User: Which surface does this nanobody cover on the PRD domain-containing protein from Propionibacteriaceae?

Target: MFSQIFDIIEAEYGGPLERESMNVARFVTHLRYFFVRAHTGAQLADDTSTLLAAIRVAHPRADRCARRVRDVLEMRLDQPITEEETAYLTLHIARLSQPGRLT

Starting binder: QVQLQESGGGLVQAGGSLRLSCAASGSGITILWADWDRQAPGKQRELVATIYLGGTADYADSVKGRFTISRDNAKNTVYLQMNSLKPEDTAVYYCNAFILTGTGSGNDYWGQGTQVTVSS

Co-folded model of the target and the binder:
């Protein structure tokens, strides 16, 4: 599952992810948290209108990428993914594109 | 410009407690998401806790049951309550937040860290 997700992100951004980086490690950790919520029927479902608006203005490329990743996750989990979970996925993907911030 | 400032670190005996704060400066801001990370000497930085806009939280297995992340939106501050501290919890603790400034856009911000030292 993670390999397919990374392939989608690498295709969107036109290059390989540095798999040993802190940004990838944070992304994987956030995905694991999501998988636990999905497995236990506890997906985030609060009102996300403010979060979505901020993300769409700030990270339109990550939003497109997140929708493609969401489609794969919905197939693999055989359940819909909420808009709130998709919004946080967008932010996780946007953070992957921020190299060297913690030096 | 928005800045994040961690505070509340220090030296504490094993079994003790500390409360870290991460305060966001600026007017008209909203913290949409926040994380606490830590980095021990010679180790990679690891995610410790996350709080979402609606107040739901996630924790690393190593701290679950001992640490609690919370937020006070009126003060634009995120907290990490650390109980039952162990020497393994010794690290620099960093906050990270996605913050809305003004209308319709947000950005990521990072603090500079606060040292926590737990003596055995």
């Amino acid at each position: 599952m993670f390999s397919q997700i990374f392939d989608i992100i690498e295709a969107e951004y036109g290059g390989p992810l540095e798999r040993e980086s802190m940004n990838v490690a944070r992304f994987v950790t956030h995905l694991r948290y999501f998988f636990v919520r999905a497995h236990t029927g506890a997906q985030l479902a609060d009102d996300t209108s403010t979060l979505l608006a901020a993300i769409r203005v700030a990270h339109p490329r990550a939003d497109r990428c997140a929708r493609r990743v969401r489609d794969v996750l919905e197939m693999r989990l055989d359940q819909p993914i909420t808009e709130e979970e998709t919004a946080y996925l967008t932010l996780h993907i946007a953070r992957l594109s921020q190299p060297g911030r913690l030096t | 410009q928005v800045q994040l400032q961690e505070s509340g670190g220090g030296l504490v005996q094993a079994g003790g407690s500390l409360r870290l704060s991460c305060a966001a400066s600026g007017s008209g801001i909203t913290i949409l998401w926040a994380d606490w990370d830590r980095q021990a000497p010679g180790k990679q930085r690891e995610l410790v806790a996350t709080i979402y806009l609606g107040g739901t939280a996630d924790y690393a297995d190593s701290v679950k049951g001992r640490f609690t992340i919370s937020r006070d939106n009126a003060k634009n501050t995120v907290y990490l309550q650390m109980n039952s501290l162990k020497p393994e919890d010794t690290a620099v603790y960093y906050c990270n937040a996605f913050i809305l400034t003004g209308t319709g856009s947000g950005n990521d911000y990072w603090g500079q860290g606060t040292q926590v030292t737990v003596s055995s």

Expert: It covers a mostly helical face, including target Arg26, Arg37 and Arg95 and a largely nonpolar patch around target Leu51, Tyr88 and Leu91. Numbering is sequential along each chain, not an antibody scheme. All structures, and every verdict on binding, are computed rather than measured.

User: The first trial makes binder changes T50V, Y52F, L53D and G104I. What happens?

Expert: Binder Thr50 touches target His30, binder Tyr52 meets target Arg37, Leu44 and Tyr88, and binder Leu53's backbone hydrogen-bonds to that Tyr88. Binder Gly104 is peripheral. The set is predicted to impair binding severely. No reliable placement emerges to explain why, and the start remains the parent sequence.

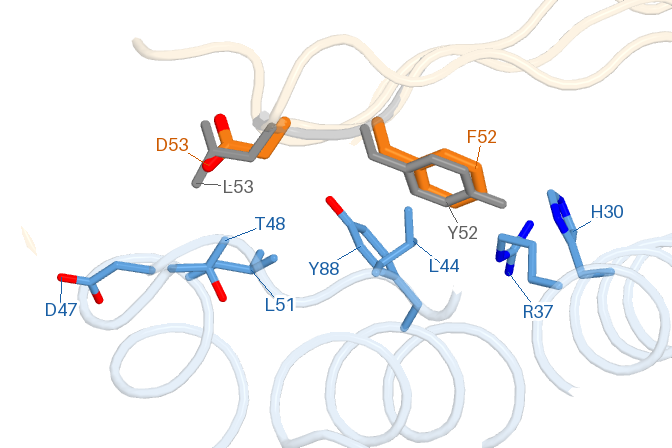
Y52F and L53D appear near target Arg37, Leu51 and Tyr88, with old side chains gray, new ones orange and target residues blue. These views use one predicted model apiece and draw its polar contacts as dashes; the text goes by what most predictions agree on, which may be fewer bonds.

User: What about F98N alone?

Expert: Binder Phe98, in CDR3, rests against target Leu91. The predicted loss is large, and the binding arrangement becomes uncertain. A small polar amide probably cannot replace the ring on this hydrophobic patch.

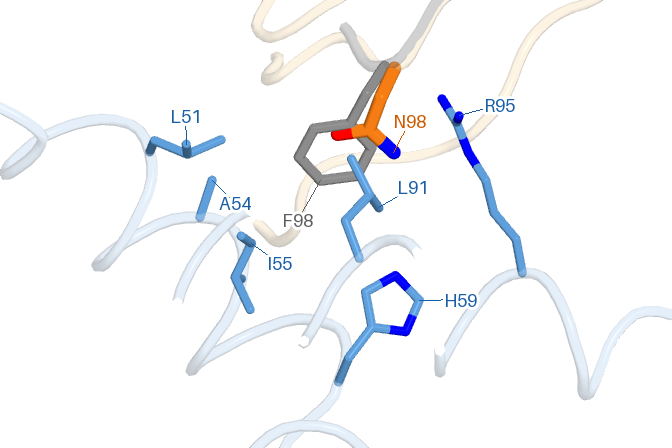
F98N is overlaid on the earlier pose, near target Leu91 and Arg95.

User: And L32I, in CDR1?

Expert: Binder Leu32 contacts target Leu51. Predicted binding is essentially unchanged. Isoleucine keeps that contact and adds target Tyr88, suggesting that either hydrophobic shape fits. Neutral changes are not carried forward.

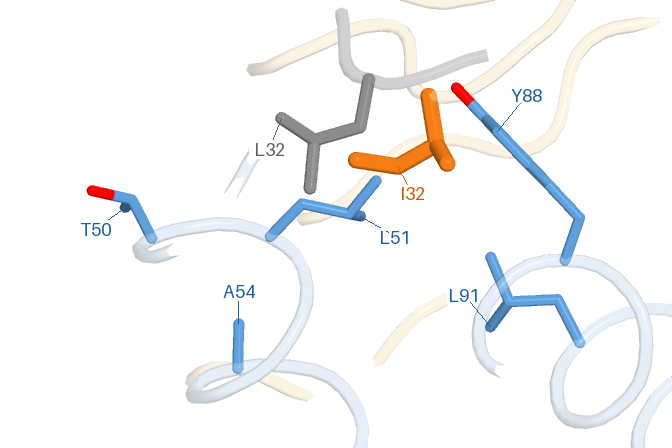
L32I is shown beside target Leu51 and Tyr88.

User: What does G54H do?

Expert: Binder Gly54, in CDR2, grazes target Asp46. Predicted binding stays about level. Histidine leans on that aspartate and hydrogen-bonds to target Asp47's backbone, apparently to little benefit.

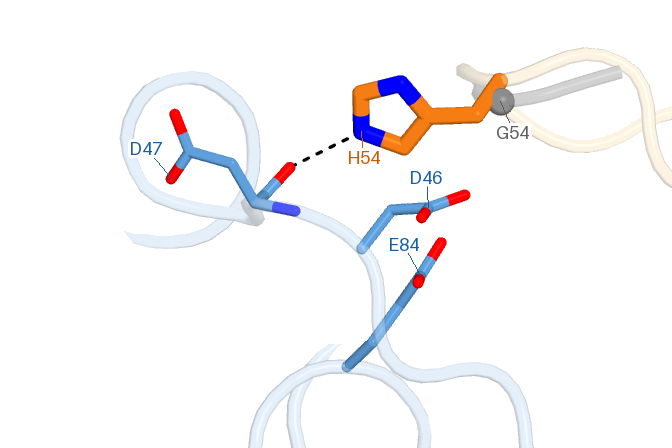
G54H appears with target Asp46 and Asp47.

User: How about L100A, S105R and G106S?

Expert: In CDR3, Leu100 contacts target Ala54, binder Ser105 has no steady partner, and binder Gly106 skims target Ala54 and Ala58. The trio is predicted to destabilize the complex. Without a dependable pose, the cause stays open.

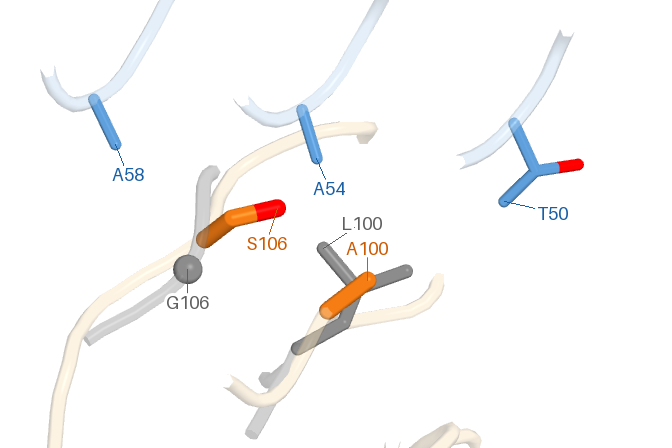
G106S and L100A are drawn near target Ala54 and Ala58.

User: And L53P, T56A and Y59W?

Expert: In CDR2, Leu53 bonds to target Tyr88, binder Thr56 contacts target Leu44, and binder Tyr59 brushes target Tyr33. Predicted binding is much the same. Proline lies against target Leu51 and Tyr88, while alanine and tryptophan make only marginal contact, so gains and losses may cancel.

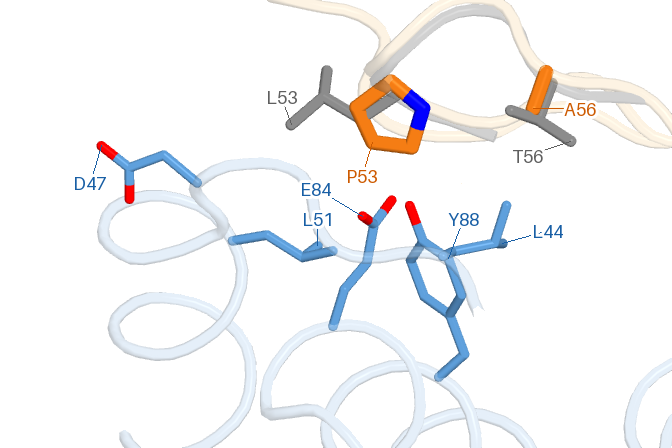
L53P and T56A appear with target Leu44, Leu51 and Tyr88.

User: What follows from G54E?

Expert: The binder's glycine only just reaches target Asp46. The change is predicted to preserve binding. Glutamate sits close to the like charges of target Asp46 and Glu84, which suggests a tolerant edge position.

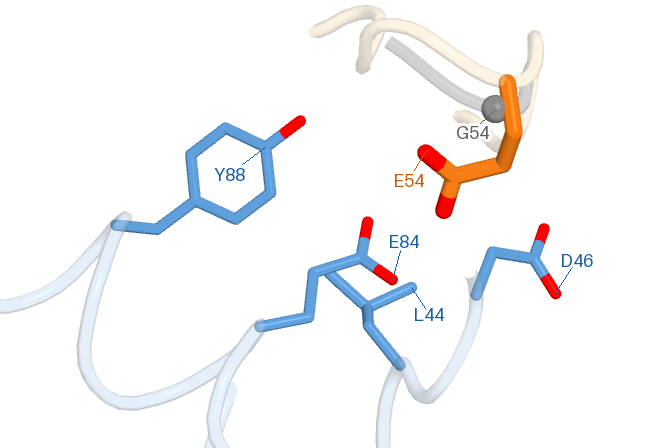
G54E is shown near target Asp46 and Glu84.

User: And G106S alone?

Expert: Binder Gly106 lightly touches target Ala54 and Ala58. Serine is predicted to improve binding, and it joins the parent sequence. It hydrogen-bonds to target Ala54's backbone and to target His59, probably anchoring CDR3. Elsewhere, binder Asp35 gains a bond to target His30, and binder Asn107 one to target Gln98. The earlier loss with G106S therefore likely involves its companion changes.

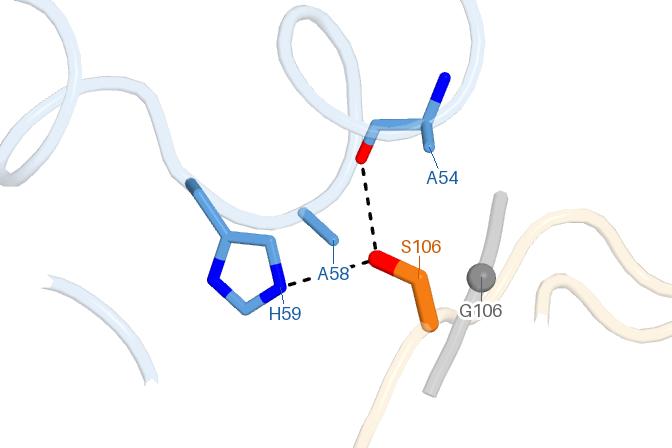
G106S appears beside target Ala54, Ala58 and His59.

User: What about D35Q, N96L and F98M?

Expert: Binder Asp35 forms salt bridges with target Arg26 and Arg95, binder Asn96 hydrogen-bonds to both, and binder Phe98 contacts target Leu91 and Arg95. Predicted binding is reduced. Methionine still reaches the leucine, but the other two replacements hardly engage. Losing charge pairing is a plausible cause, though not isolated.

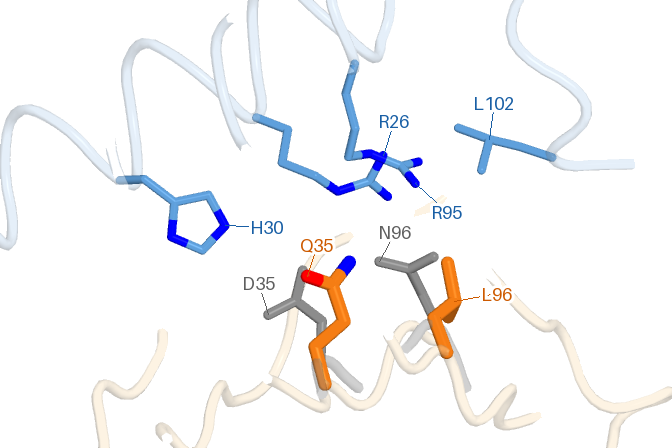
D35Q and N96L are drawn with target Arg26 and Arg95.

User: And T30I?

Expert: Binder Thr30, in CDR1, grazes target Thr50. There is no clear predicted gain or loss. Isoleucine makes fuller contact there, perhaps too peripheral to matter.

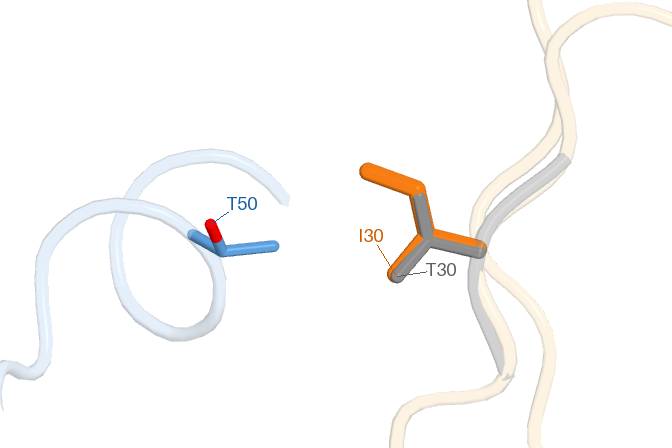
T30I is shown beside target Thr50.

User: How do D35W, Y52F, F98K and N107S fare?

Expert: Binder Asp35 pairs with target Arg26 and Arg95, binder Tyr52 bonds to target Arg37, binder Phe98 covers target Leu91, and binder Asn107 bonds to target Gln98. A large predicted loss follows, with no trustworthy pose. Removing an acid and adding lysine near arginines may be unfavorable.

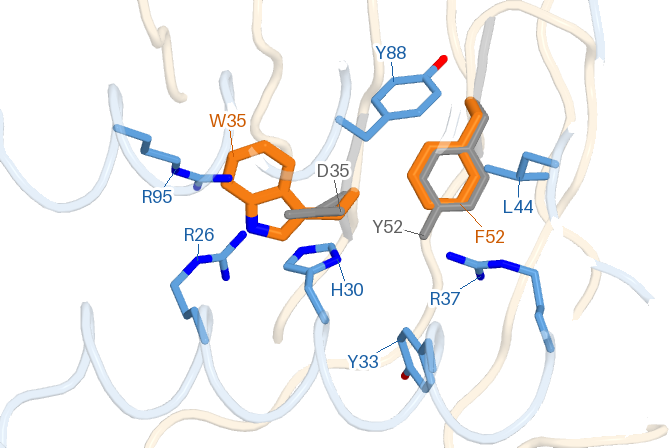
Y52F and D35W are overlaid on the earlier pose, near target Arg26, Arg37 and Arg95.

User: And T50S, Y52F, G54E and S106Y?

Expert: Binder Thr50, Tyr52 and Gly54 lie by target His30, Arg37 and Asp46 respectively, and binder Ser106 bonds to target Ala54 and His59. Predicted binding is sharply reduced. The new serine scarcely reaches the target, phenylalanine loses the arginine hydrogen bond, and glutamate bonds to target Tyr88 but approaches target Glu84. Binder Tyr106 contacts target Ile55 and Ala58 without serine's hydrogen bonds, a likely part of the cost.

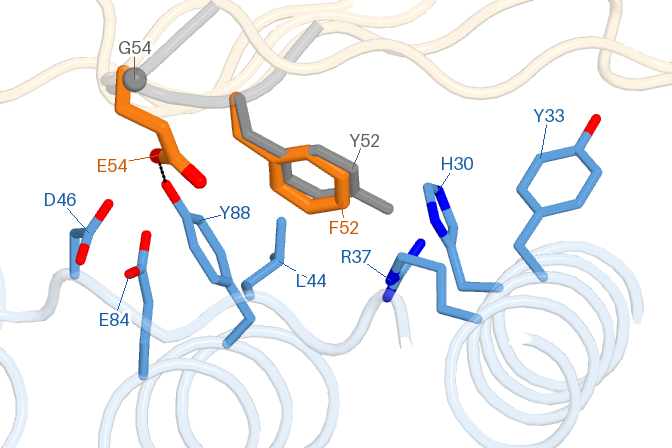
Y52F and G54E appear with target Arg37, Glu84 and Tyr88.

User: What about W33L, Y52F and L100Y?

Expert: Binder Trp33, in CDR1, spans target Tyr88, Leu91, His92 and Arg95. Binder Tyr52 bonds to target Arg37, and binder Leu100 touches target Ala54. The combination is predicted to stabilize the complex greatly, and all three enter the parent sequence. Binder Leu33 keeps only target Tyr88, binder Phe52 retains the ring's contacts, and binder Tyr100 adds target Ala53. Binder Leu32 now reaches target Ala54, and binder Phe98 reaches target His59. Less bulk at binder position 33 may let the loops settle, but no single change can be credited.

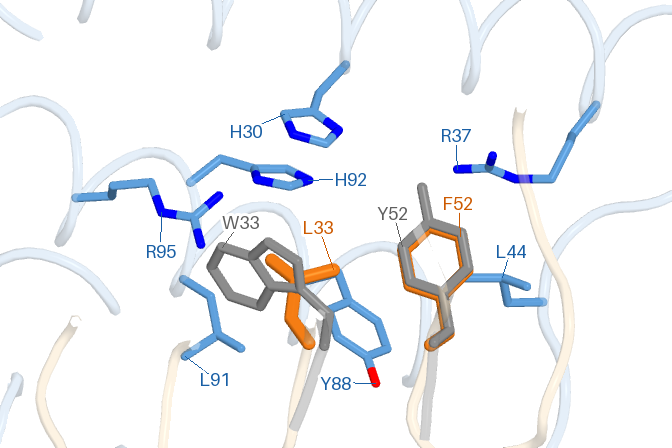
Y52F and W33L are shown with target Arg37, Tyr88 and Leu91.

User: And L32Y, L53I, Y100W and S105D?

Expert: Binder Leu32 nestles among target Leu51, Ala54 and Leu91. Its backbone bonds to target Tyr88, as does binder Leu53's. Binder Tyr100 covers target Ala53 and Ala54, and binder Ser105 skims target Ala58. The set is predicted to impair binding heavily. The binder shifts: tyrosine meets target Ile55, His59 and Leu91, isoleucine meets target Leu51, and tryptophan and aspartate find no steady partner. The larger rings may not fit the earlier arrangement.

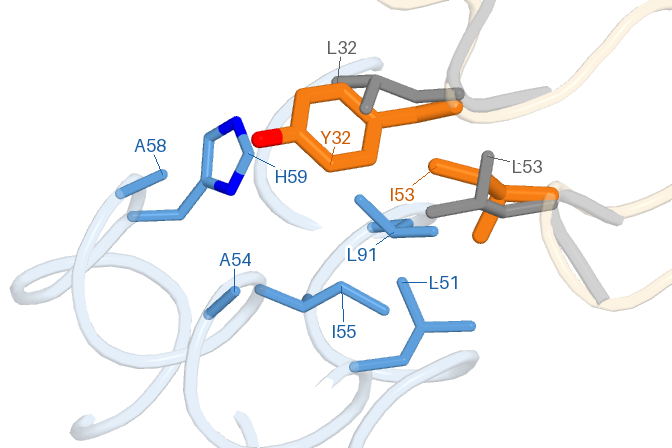
L32Y and L53I appear near target Leu51, Ile55 and His59, with the old binder overlaid on the new pose.

User: What do L53V, D58E and N107H do?

Expert: Binder Leu53 touches target Thr50 and Tyr88, binder Asp58 pairs with target Arg37, and binder Asn107 brushes target Gln98. The predicted loss is large. Glutamate keeps the salt bridge and histidine stays marginal, but the pose moves, valine meets target Leu51, and binder Leu32 loses contacts. Branching near the backbone at binder position 53, or the longer acid, may displace the loops.

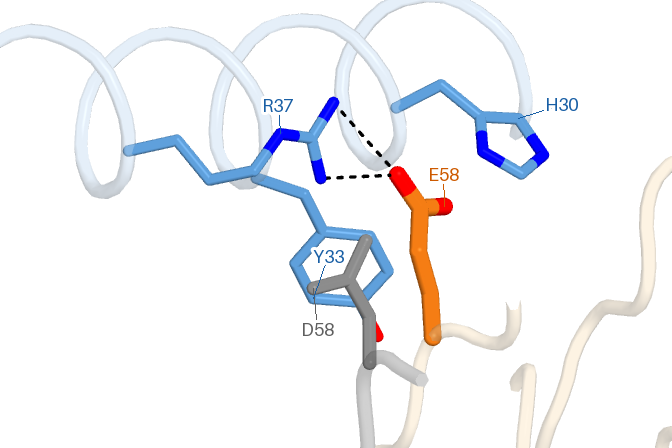
D58E is drawn with target His30, Tyr33 and Arg37.

User: And F52Y, L53I, G54S and Y100A?

Expert: Binder Phe52 contacts target Arg37, Leu44 and Tyr88. Binder Leu53, Gly54 and Tyr100 lie by target Thr50, Asp46 and Ala54 respectively. Predicted binding is reduced. Tyrosine bonds to target His92, serine bonds to target Tyr88, isoleucine meets target Leu51, and alanine disengages. The new bonds seemingly fail to offset lost packing, including binder Leu32's.

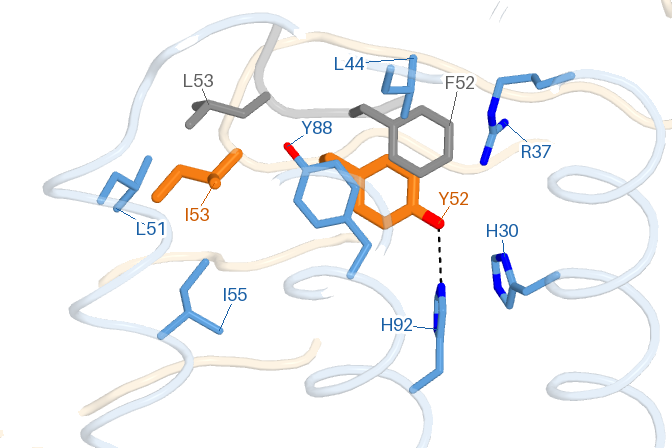
F52Y and L53I appear with target Leu51, Tyr88 and His92.

User: How about F98W?

Expert: Binder Phe98 sits against target His59, Leu91, Ala94 and Arg95. Predicted binding is about unchanged. Tryptophan keeps these and adds target Gln98, possibly offset by contacts lost at binder Leu32, Leu53 and Ser106.

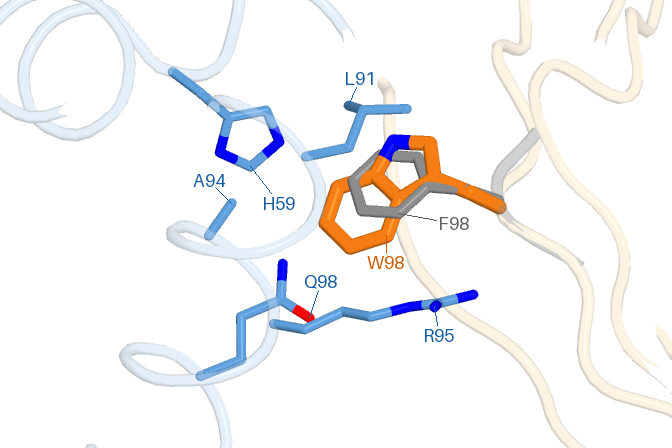
F98W is shown among target His59, Leu91, Arg95 and Gln98.

User: And Y59K, N96G, F98W and Y100L?

Expert: Binder Tyr59's backbone bonds to target Tyr33, and binder Asn96 bonds to target Arg95. Binder Phe98 occupies the patch just described, and binder Tyr100 covers target Ala53 and Ala54. The result is a predicted gain, so all four are kept. Tryptophan holds the same patch and leucine touches target Ala54, while lysine and glycine give up their predecessors' bonds. These contacts do not explain the gain.

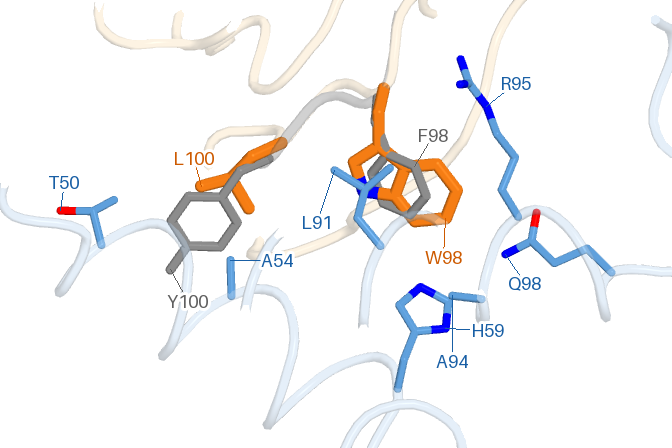
F98W and Y100L appear with target Ala54, His59, Leu91 and Arg95.

User: Which design is best overall?

Expert: It carries W33L, Y52F, Y59K, N96G, F98W and G106S, with binder position 100 back to leucine. Its predicted binding is greatly improved over the start, and its interface is confidently modelled.

Final binder: QVQLQESGGGLVQAGGSLRLSCAASGSGITILLADWDRQAPGKQRELVATIFLGGTADKADSVKGRFTISRDNAKNTVYLQMNSLKPEDTAVYYCGAWILTGTGSSNDYWGQGTQVTVSS

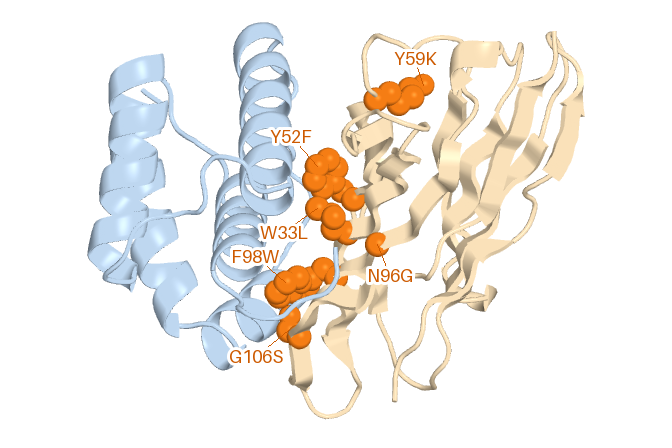
The whole final complex shows the target in pale blue and the binder in pale orange, with side chains that differ from the start as orange spheres.

User: What does this target want from a binder?

Expert: The predictions favor acids facing its arginines: binder Asp35, Asp37 and Asp108 around target Arg26 and Arg95, and binder Asp58 at target Arg37, although none is tested alone. They favor an aromatic ring at binder position 98, against target Leu91, and a small hydrogen-bonding serine at binder position 106, beside target His59. Binder leucines 32, 33, 53 and 100, with Phe52, complete the preferred surface, while binder positions 30 and 54 appear tolerant.

They disfavor asparagine at binder position 98. On evidence from combined changes only, they also argue against replacing binder Asp35, putting large rings at binder positions 32 or 106, trimming position 100 to alanine, or placing aspartate, valine or isoleucine at position 53.